The target is the PaaI family thioesterase from *Achromobacter insolitus*, and the binder is a nanobody.

Target sequence: MLRSSEIIDRLIERQRGTLPDTFGVRPLSIAEGRMSMEMTVASWMMAPNGYLHAATQVMLADTCAGYATMAHLPDGAKGFTTLELKSNFLGTAKEGVLTVEAVAEHMGRTTQIWSATVMDANGRKLSLFRCSQIILW

Starting binder sequence: QVQLVESGGGLVQAGGSLRLSCAASGSTFRINLMGWYRQAPGKERELVAAILVDSGATYYADSVKGRFTISRDNAKNTVYLQMNSLKPEDTAVYYCAAEYRYESDLYWGQGTQVTVSS

Computed backbone of the complex, before any changes:
Amino acid sequence: MLRSSEIIDRLIERQRGTLPDTFGVRPLSIAEGRMSMEMTVASWMMAPNGYLHAATQVMLADTCAGYATMAHLPDGAKGFTTLELKSNFLGTAKEGVLTVEAVAEHMGRTTQIWSATVMDANGRKLSLFRCSQIILW
Amino acid sequence: QVQLVESGGGLVQAGGSLRLSCAASGSTFRINLMGWYRQAPGKERELVAAILVDSGATYYADSVKGRFTISRDNAKNTVYLQMNSLKPEDTAVYYCAAEYRYESDLYWGQGTQVTVSS
């Protein structure tokens, strides 16, 4: 089992100056096969049509799955890369805290498959996300 | 249990081409990924190329991108590795591998030797 608090601290340090840091991503917890994070919607994240840019939800979910993959790398692995991802949007939010929870669907030597759900402050599902990671050896 | 049988290895001059085949038999319906690893003398086994069974998405190691192509014949449960513009550093034993859904380990073939002479 991975050490959650140490992993969270390392993620916070390593994301400084990167895209998740700019969006204010806050890693919350990690456990075997699970990862959660949050962020606060800001006005600059709106698309020109006035709604939250759809890529914001994708960034949050993809980052969560990626951090989860890093924390679940098999010993000896060099890293990972995302081969594919998909999101289905169910709703949006103009303000408040978004949460994401990633769940491992498969953890093999060569692949990991993660799903993630983005939710608003009331627990309403905003998008469903799934990705396939290739573990590098 | 799946059985993996590689073929197509051999000796080739630098710049040449080889095509490896890996036929899967037995319990193949649970296979999530098929791929090729290689192991050069004194080195660890490394992932060279892979194909996801459901989507057909492919992965290539940086050292082989643009030179190697993985493909799969769904009807025959066979994957191929077309190796073009071969270099001496491609010399290795190439292993076919399969990954089952819900299992963490790989199933391996016996390996086939590829030797690229200068």

No laboratory measurements stand behind this account: the structures and the effects on binding are all computational predictions. Residues are numbered sequentially along each chain as shown, not by an antibody numbering scheme.

## Step 1: E103->D

The replacement E103->D, in CDR3 of the binder, is predicted to be harmless, with no real change in affinity. In the starting design, E103 only grazes the target at H106, M107 and G108. D103 sits just as loosely beside H106 and G108. Aspartate keeps the negative charge on a shorter side chain, and a residue with so little contact probably has little to lose from the trim. With nothing gained, the starting design remains the current lead.

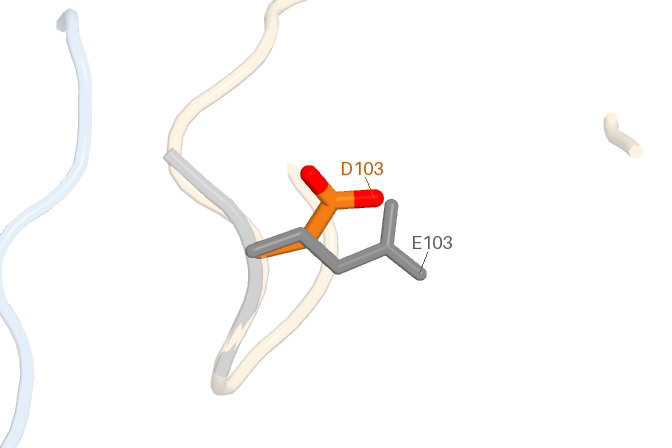
Close-up of E103->D, with the old side chain in gray and the new one in orange; target residues would be blue, but none is close enough to be drawn. The close-ups each come from a single predicted structure, whose polar contacts are dashed; the description keeps to bonds found in a majority of the models.

## Step 2: Y59->M and E99->K

This step pairs Y59->M in CDR2 with E99->K in CDR3, and the predicted effect is strongly negative. In the current lead, the binder's Y59 lies against target residues T81, I134 and L136. E99 is far busier: its side chain hydrogen-bonds to the side chains of H106 and T111 and to the backbone of R109, T110 and T111. With both replacements in place, the model no longer settles on a reliable interface. Lysine reverses the charge of E99 right beside the target's R109, a plausible source of trouble, but the pair was not separated, so the blame cannot be assigned. The starting design stays in front.

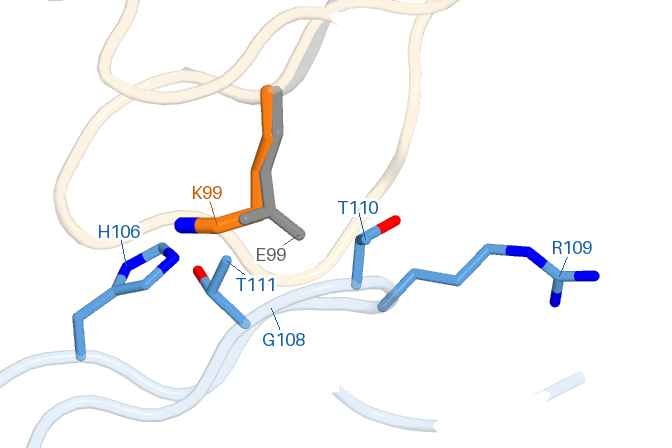
Close-up of E99->K, laid onto the earlier design's pose, with target residues H106, G108, R109, T110 and T111.

## Step 3: S55->Y

S55->Y, in CDR2, is computed to be highly unfavorable. The binder's S55 is a small polar residue that hydrogen-bonds to E84 of the target. With tyrosine there, the predicted complex loses its definition. Tyrosine also carries a hydroxyl group, so polarity alone does not separate the two; the likelier problem is bulk, a large ring where a small side chain had fitted. This replacement was made alone, so the loss belongs to it. It is not carried forward.

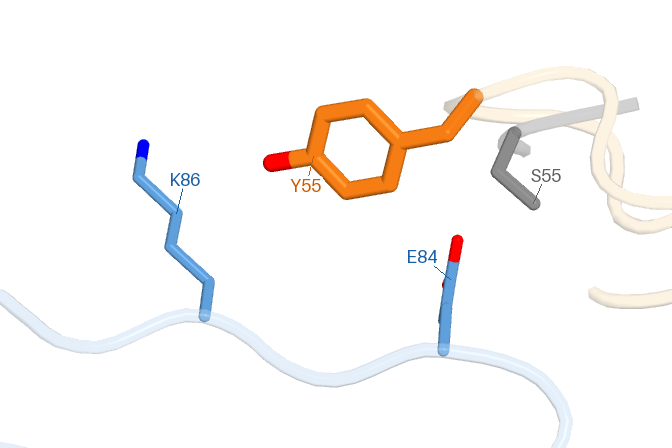
Close-up of S55->Y, with target residues E84 and K86.

## Step 4: A57->G

Predicted affinity stays level when A57->G is made in CDR2. A57 offers the target's L83 a small nonpolar contact, and G57, with no side chain beyond hydrogen, merely brushes it. Elsewhere, the binder's L47 gains a backbone-to-backbone hydrogen bond with target W137, while E99 loses its packing against H106. The methyl group of alanine is a small thing to give up, which may be why its removal costs so little. The lead is unchanged.

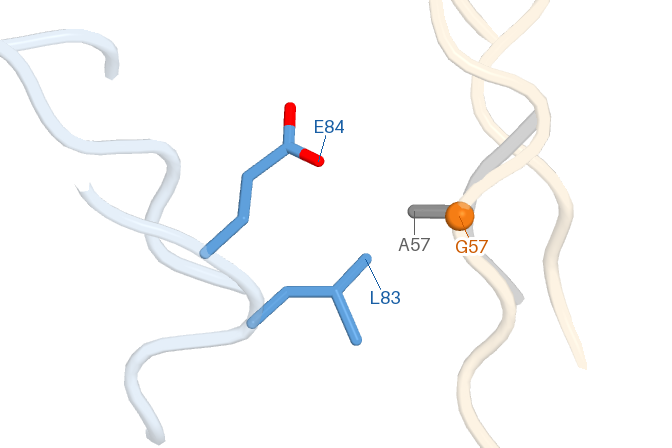
Close-up of A57->G, with target residues L83 and E84.

## Step 5: L52->A and E103->H

L52->A in CDR2 and E103->H in CDR3 are made together, and computed binding goes down sharply. The binder's L52 rests its nonpolar side chain on the target's L83, while E103 has only the loose contacts seen in the first step. The double variant has no dependable predicted interface. Alanine is still nonpolar but much smaller, so lost hydrophobic contact at position 52 is a reasonable suspicion. Histidine at 103 also removes a negative charge, however, and its share cannot be ruled out. Neither replacement is kept.

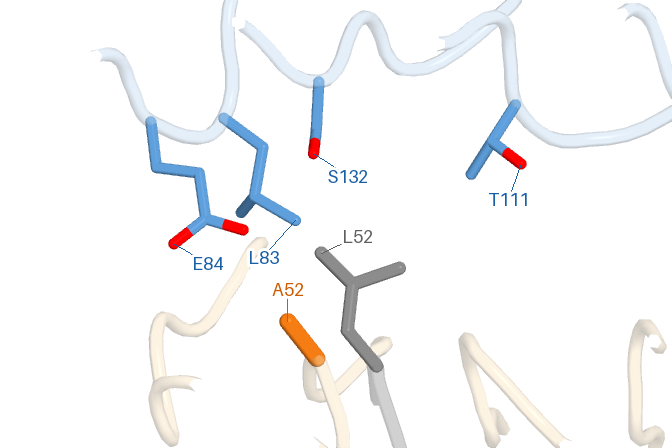
Close-up of L52->A, with target residues L83, E84, T111 and S132.

## Step 6: L52->Q and S104->A

Here L52->Q in CDR2 is joined by S104->A in CDR3; the combination is predicted to be very harmful. L52 again starts from its contact with target L83, and S104 starts from a backbone-to-backbone hydrogen bond with target R109. Neither arrangement survives in a trustworthy model of the variant. Glutamine is of similar size to leucine but polar, a poor match for a nonpolar neighbor such as L83, and this may explain part of the loss. The two changes remain entangled, and the starting design is still the lead.

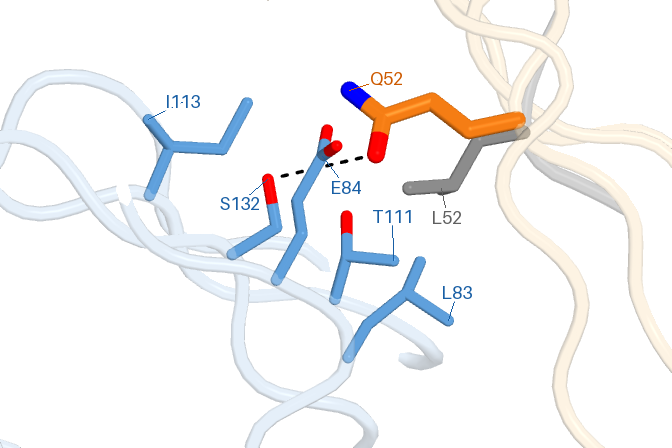
Close-up of L52->Q, with target residues L83, E84, T111, I113 and S132.

## Step 7: L106->P

With L106->P, in CDR3, predicted affinity rises by a large margin, and the variant becomes the current lead. The direct contact hardly changes: L106 lies against the target's R109, and P106 does the same. Around it, L47 gains a backbone hydrogen bond with W137 and E99 loses its packing against H106, but those same shifts accompanied A57->G, which brought no gain. The contacts therefore do not explain the improvement. Proline restricts the backbone, so a loop held more firmly in a binding-ready shape is one possible reason. From here on, every variant carries P106.

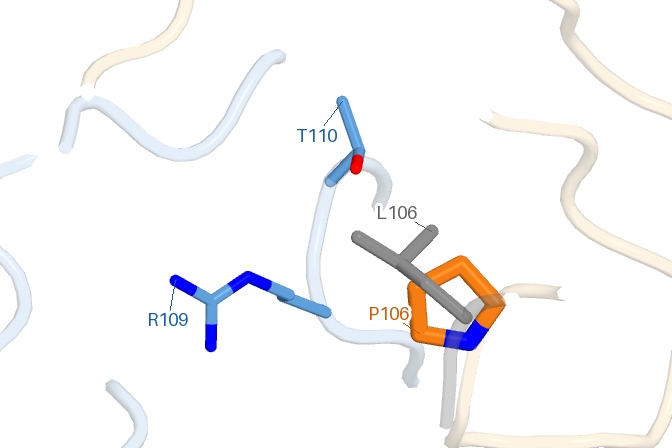
Close-up of L106->P, with target residues R109 and T110.

## Step 8: L33->W and Y59->R

The replacements L33->W in CDR1 and Y59->R in CDR2 are computed, as a pair, to be severely unfavorable. In the current lead, the binder's L33 packs against target T110 and T111, and Y59 covers T81, L83, I134 and L136. The variant yields no interface that can be relied on. Tryptophan is much larger than leucine, and arginine brings a positive charge to a largely nonpolar patch; either could be disruptive, and this step cannot say which is. The design with P106 remains the lead.

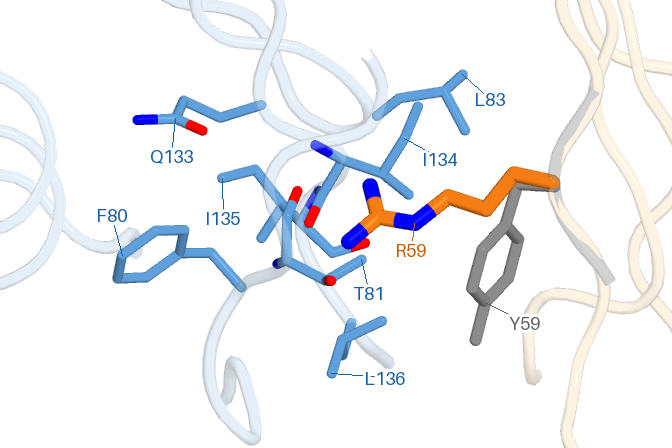
Close-up of Y59->R, laid onto the earlier design's pose, with target residues F80, T81, L83, Q133, I134, I135 and L136.

## Step 9: Y102->G and E103->D

Y102->G and E103->D, neighbors in CDR3, are together predicted to be harmless. Y102 uses its backbone, not its ring, to hydrogen-bond with the target's H106, and G102 makes the same bond. D103 keeps the light touch of E103 near H106 and G108, reaching M107 as well, and E99 regains packing against H106. Since the backbone bond survives the loss of the whole tyrosine side chain, that side chain seems to matter little here. The result is a tie, so the lead does not change.

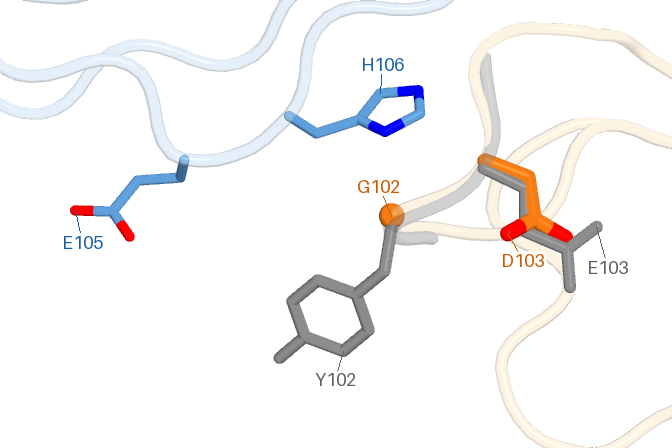
Close-up of Y102->G and E103->D, with target residues E105 and H106.

## Step 10: E99->R and E103->H

A strongly negative effect is predicted for E99->R combined with E103->H, both in CDR3. In the current lead, the side chain of E99 hydrogen-bonds to T111 and to the backbone of R109, T110 and T111, and it packs against G108 and T110. The model of the variant offers no convincing replacement for these contacts. Arginine, like lysine before it, puts a positive charge beside the target's R109, where repulsion is likely. E103->H is again a passenger whose effect is unknown. The lead keeps both glutamates.

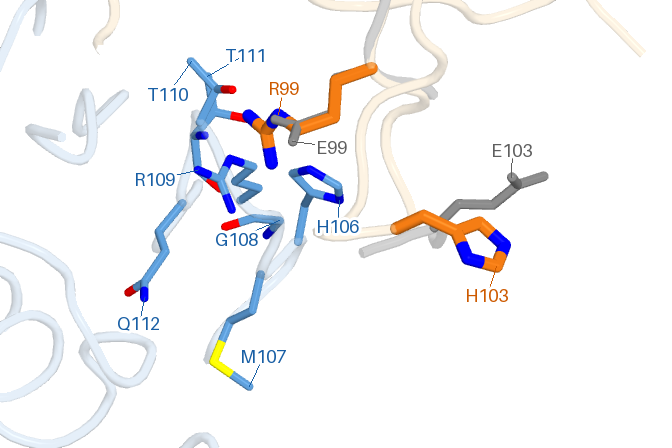
Close-up of E99->R and E103->H, laid onto the earlier design's pose, with target residues H106, M107, G108, R109, T110, T111 and Q112.

## Step 11: N32->I and R101->E

N32->I in CDR1 and R101->E in CDR3 are predicted to be helpful together, a clear gain that makes this variant the current lead. N32 gives up a hydrogen bond to target T111, and I32 instead lies against H106. R101 had been close to the target's R130, positive facing positive; E101 makes no lasting contact but removes that clash of charge. Relief of repulsion is a plausible contributor, as is the new nonpolar contact, though the step does not divide the credit. Other contacts shift too: E99 gains a hydrogen bond to T110 and loses one to the backbone of T111, while Y37 and L47 let go of W137.

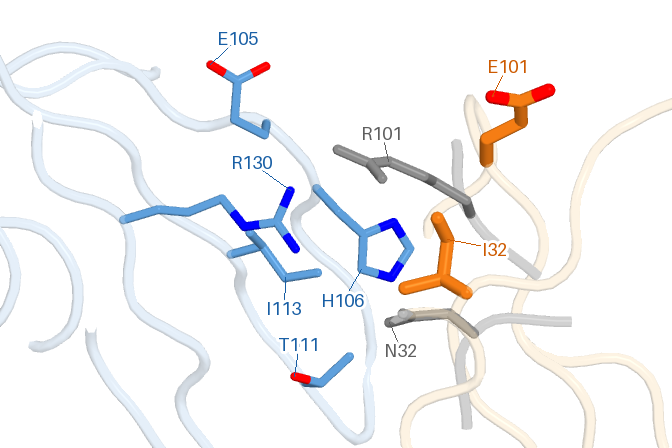
Close-up of N32->I and R101->E, with target residues E105, H106, T111, I113 and R130.

## Step 12: T58->I and S104->V

Computed binding neither goes up nor down with T58->I in CDR2 and S104->V in CDR3. T58 sits at the fringe, lightly touching target L83, and I58 does no more. At 104, the backbone-to-backbone hydrogen bond with target R109 persists with valine, as expected of a bond that does not involve the side chain. Y59 loses its contact with T81, without visible penalty. The lead stands.

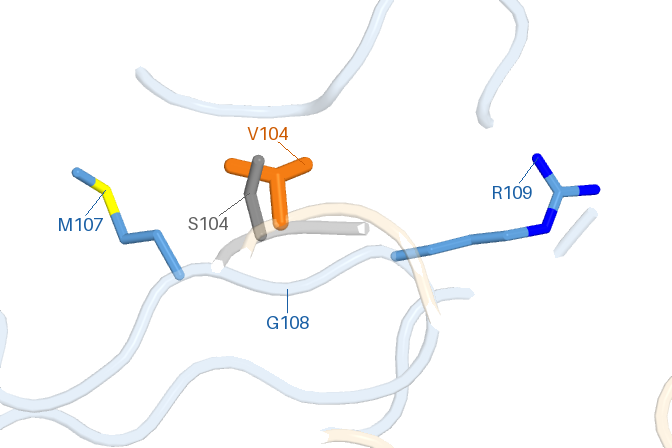
Close-up of S104->V, with target residues M107, G108 and R109.

## Step 13: Y59->F and S104->Q

Y59->F in CDR2, paired with S104->Q in CDR3, is predicted to leave affinity about where it was. F59 still covers L83, I134 and L136 of the target, though not T81, and Q104 retains the backbone bond to R109. Phenylalanine is tyrosine without its hydroxyl, so the aromatic ring probably supplies most of what this position needs. The variant is set aside as an equal, not an advance.

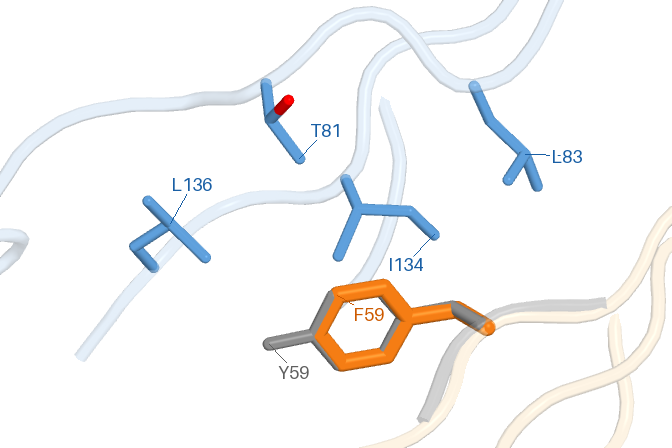
Close-up of Y59->F, with target residues T81, L83, I134 and L136.

## Step 14: I32->L and A57->Y

I32->L in CDR1 and A57->Y in CDR2 are, as a pair, computed to be neutral. L32 rests on the target's H106 just as I32 does, a swap between two nonpolar side chains of equal size. Y57 extends the contact of A57 from L83 to E84, but Y59 then loses L83. Y37 and L47 recover their contacts with W137, and E99 its bond to the backbone of T111. More contacts here do not mean stronger predicted binding. I32 and A57 stay in the lead.

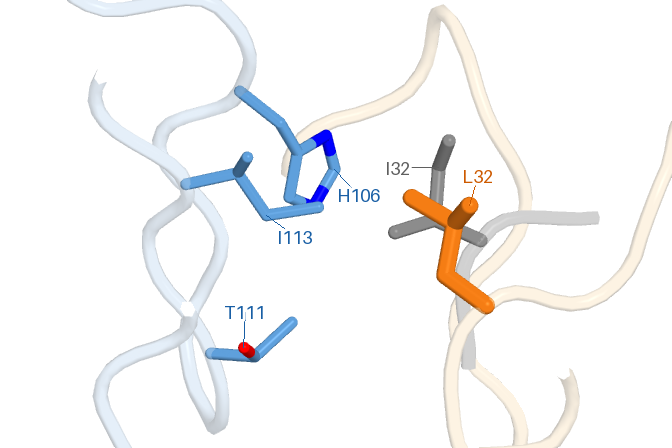
Close-up of I32->L, with target residues H106, T111 and I113.

## Step 15: E99->W

E99->W, made alone in CDR3, is predicted to be extremely harmful. The side chain of E99 now hydrogen-bonds to H106 and T110 and to the backbone of R109 and T110, and it packs against G108 and T110. Tryptophan leaves the model without a credible interface. It is large and uncharged, so it cannot stand in for a compact acid beside R109. Unlike the earlier changes at this position, this one has no partner to share the blame. E99 is retained.

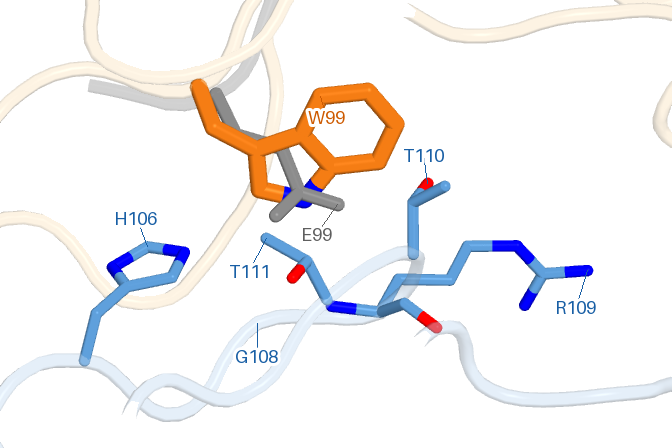
Close-up of E99->W, laid onto the earlier design's pose, with target residues H106, G108, R109, T110 and T111.

## Step 16: A50->V and L52->I

The predicted effect of A50->V with L52->I, both in CDR2, is positive, and the pair enters the current lead. A50 is only marginally in contact with target T110, whereas V50 packs against it. L52 touches L83; I52 turns to T111 and S132 instead. L47 gives up its own contact with T110. Both new side chains are nonpolar and branched, and a better fit against the strand and loop there may be the reason, but the two contributions are not separated.

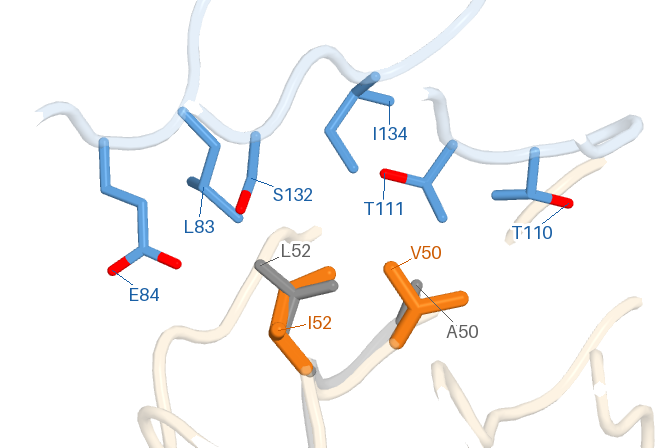
Close-up of L52->I and A50->V, with target residues L83, E84, T110, T111, S132 and I134.

## Step 17: T58->E

T58->E, in CDR2, is predicted to be harmless and brings no gain. E58 skims the target's L83 as lightly as T58 does. Even a new negative charge makes no difference here, probably because the side chain has so little contact with the target. The lead keeps T58.

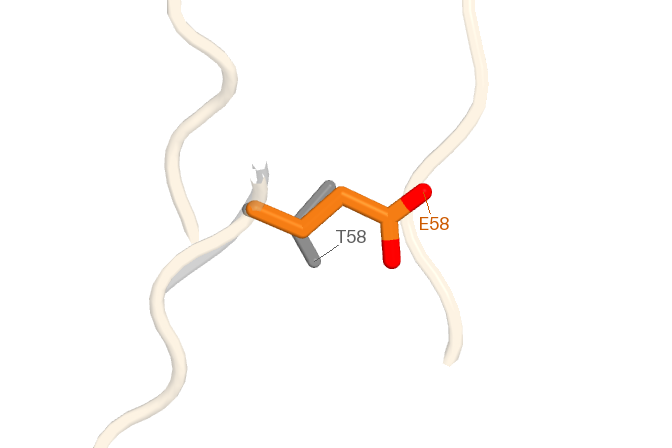
Close-up of T58->E; no target residue is close enough to be drawn.

## The design that leads at the end

The best design is the one reached with A50->V and L52->I, which also carries N32->I, R101->E and L106->P. Its predicted affinity is far above that of the starting design, and its modelled interface is well defined.

Final binder sequence: QVQLVESGGGLVQAGGSLRLSCAASGSTFRIILMGWYRQAPGKERELVAVIIVDSGATYYADSVKGRFTISRDNAKNTVYLQMNSLKPEDTAVYYCAAEYEYESDPYWGQGTQVTVSS

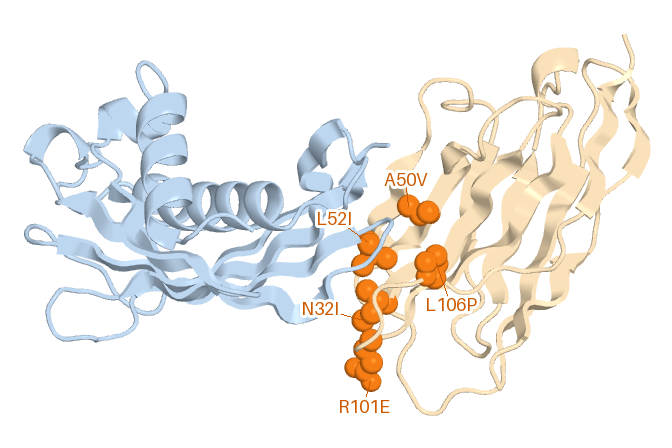
The whole final complex, with the target in pale blue, the binder in pale orange, and the side chains that differ from the start as orange spheres.

## What this target wants from a binder

The predictions favor, above all, an acid at binder position 99. Its side chain bonds with the target's 106–111 segment, and lysine, arginine and tryptophan all go with heavy losses; only tryptophan was tested alone. Nearby, position 106 favors proline, for reasons the contacts do not show. At 101, avoiding a positive charge near target R130 looks sensible, although the supporting gain was shared with N32->I. Position 32 accepts isoleucine or leucine against H106.

In CDR2, position 52 appears to want a substantial nonpolar side chain: isoleucine arrived with a gain, alanine and glutamine with large losses, always in company. Valine at 50 shares in that gain. Position 55 should stay small, with serine bonding to E84, since tyrosine alone is predicted to be very damaging. Position 59 favors an aromatic ring over the nonpolar patch around L83 and I134; methionine and arginine both appeared in failed pairs, so that preference is likely but not proven.

Other positions are forgiving. Position 57 tolerates glycine and, in a pair, tyrosine; 58 tolerates glutamate and, in a pair, isoleucine. At 102 and 104 the backbone makes the bond, so the side chain can vary, though alanine at 104 was seen only in a failed pair. Aspartate is safe at 103, while histidine there remains unresolved. The broad advice is to protect the acid at 99, keep nonpolar contacts well filled, avoid bulk at 55, and not to expect gains from residues at the fringe.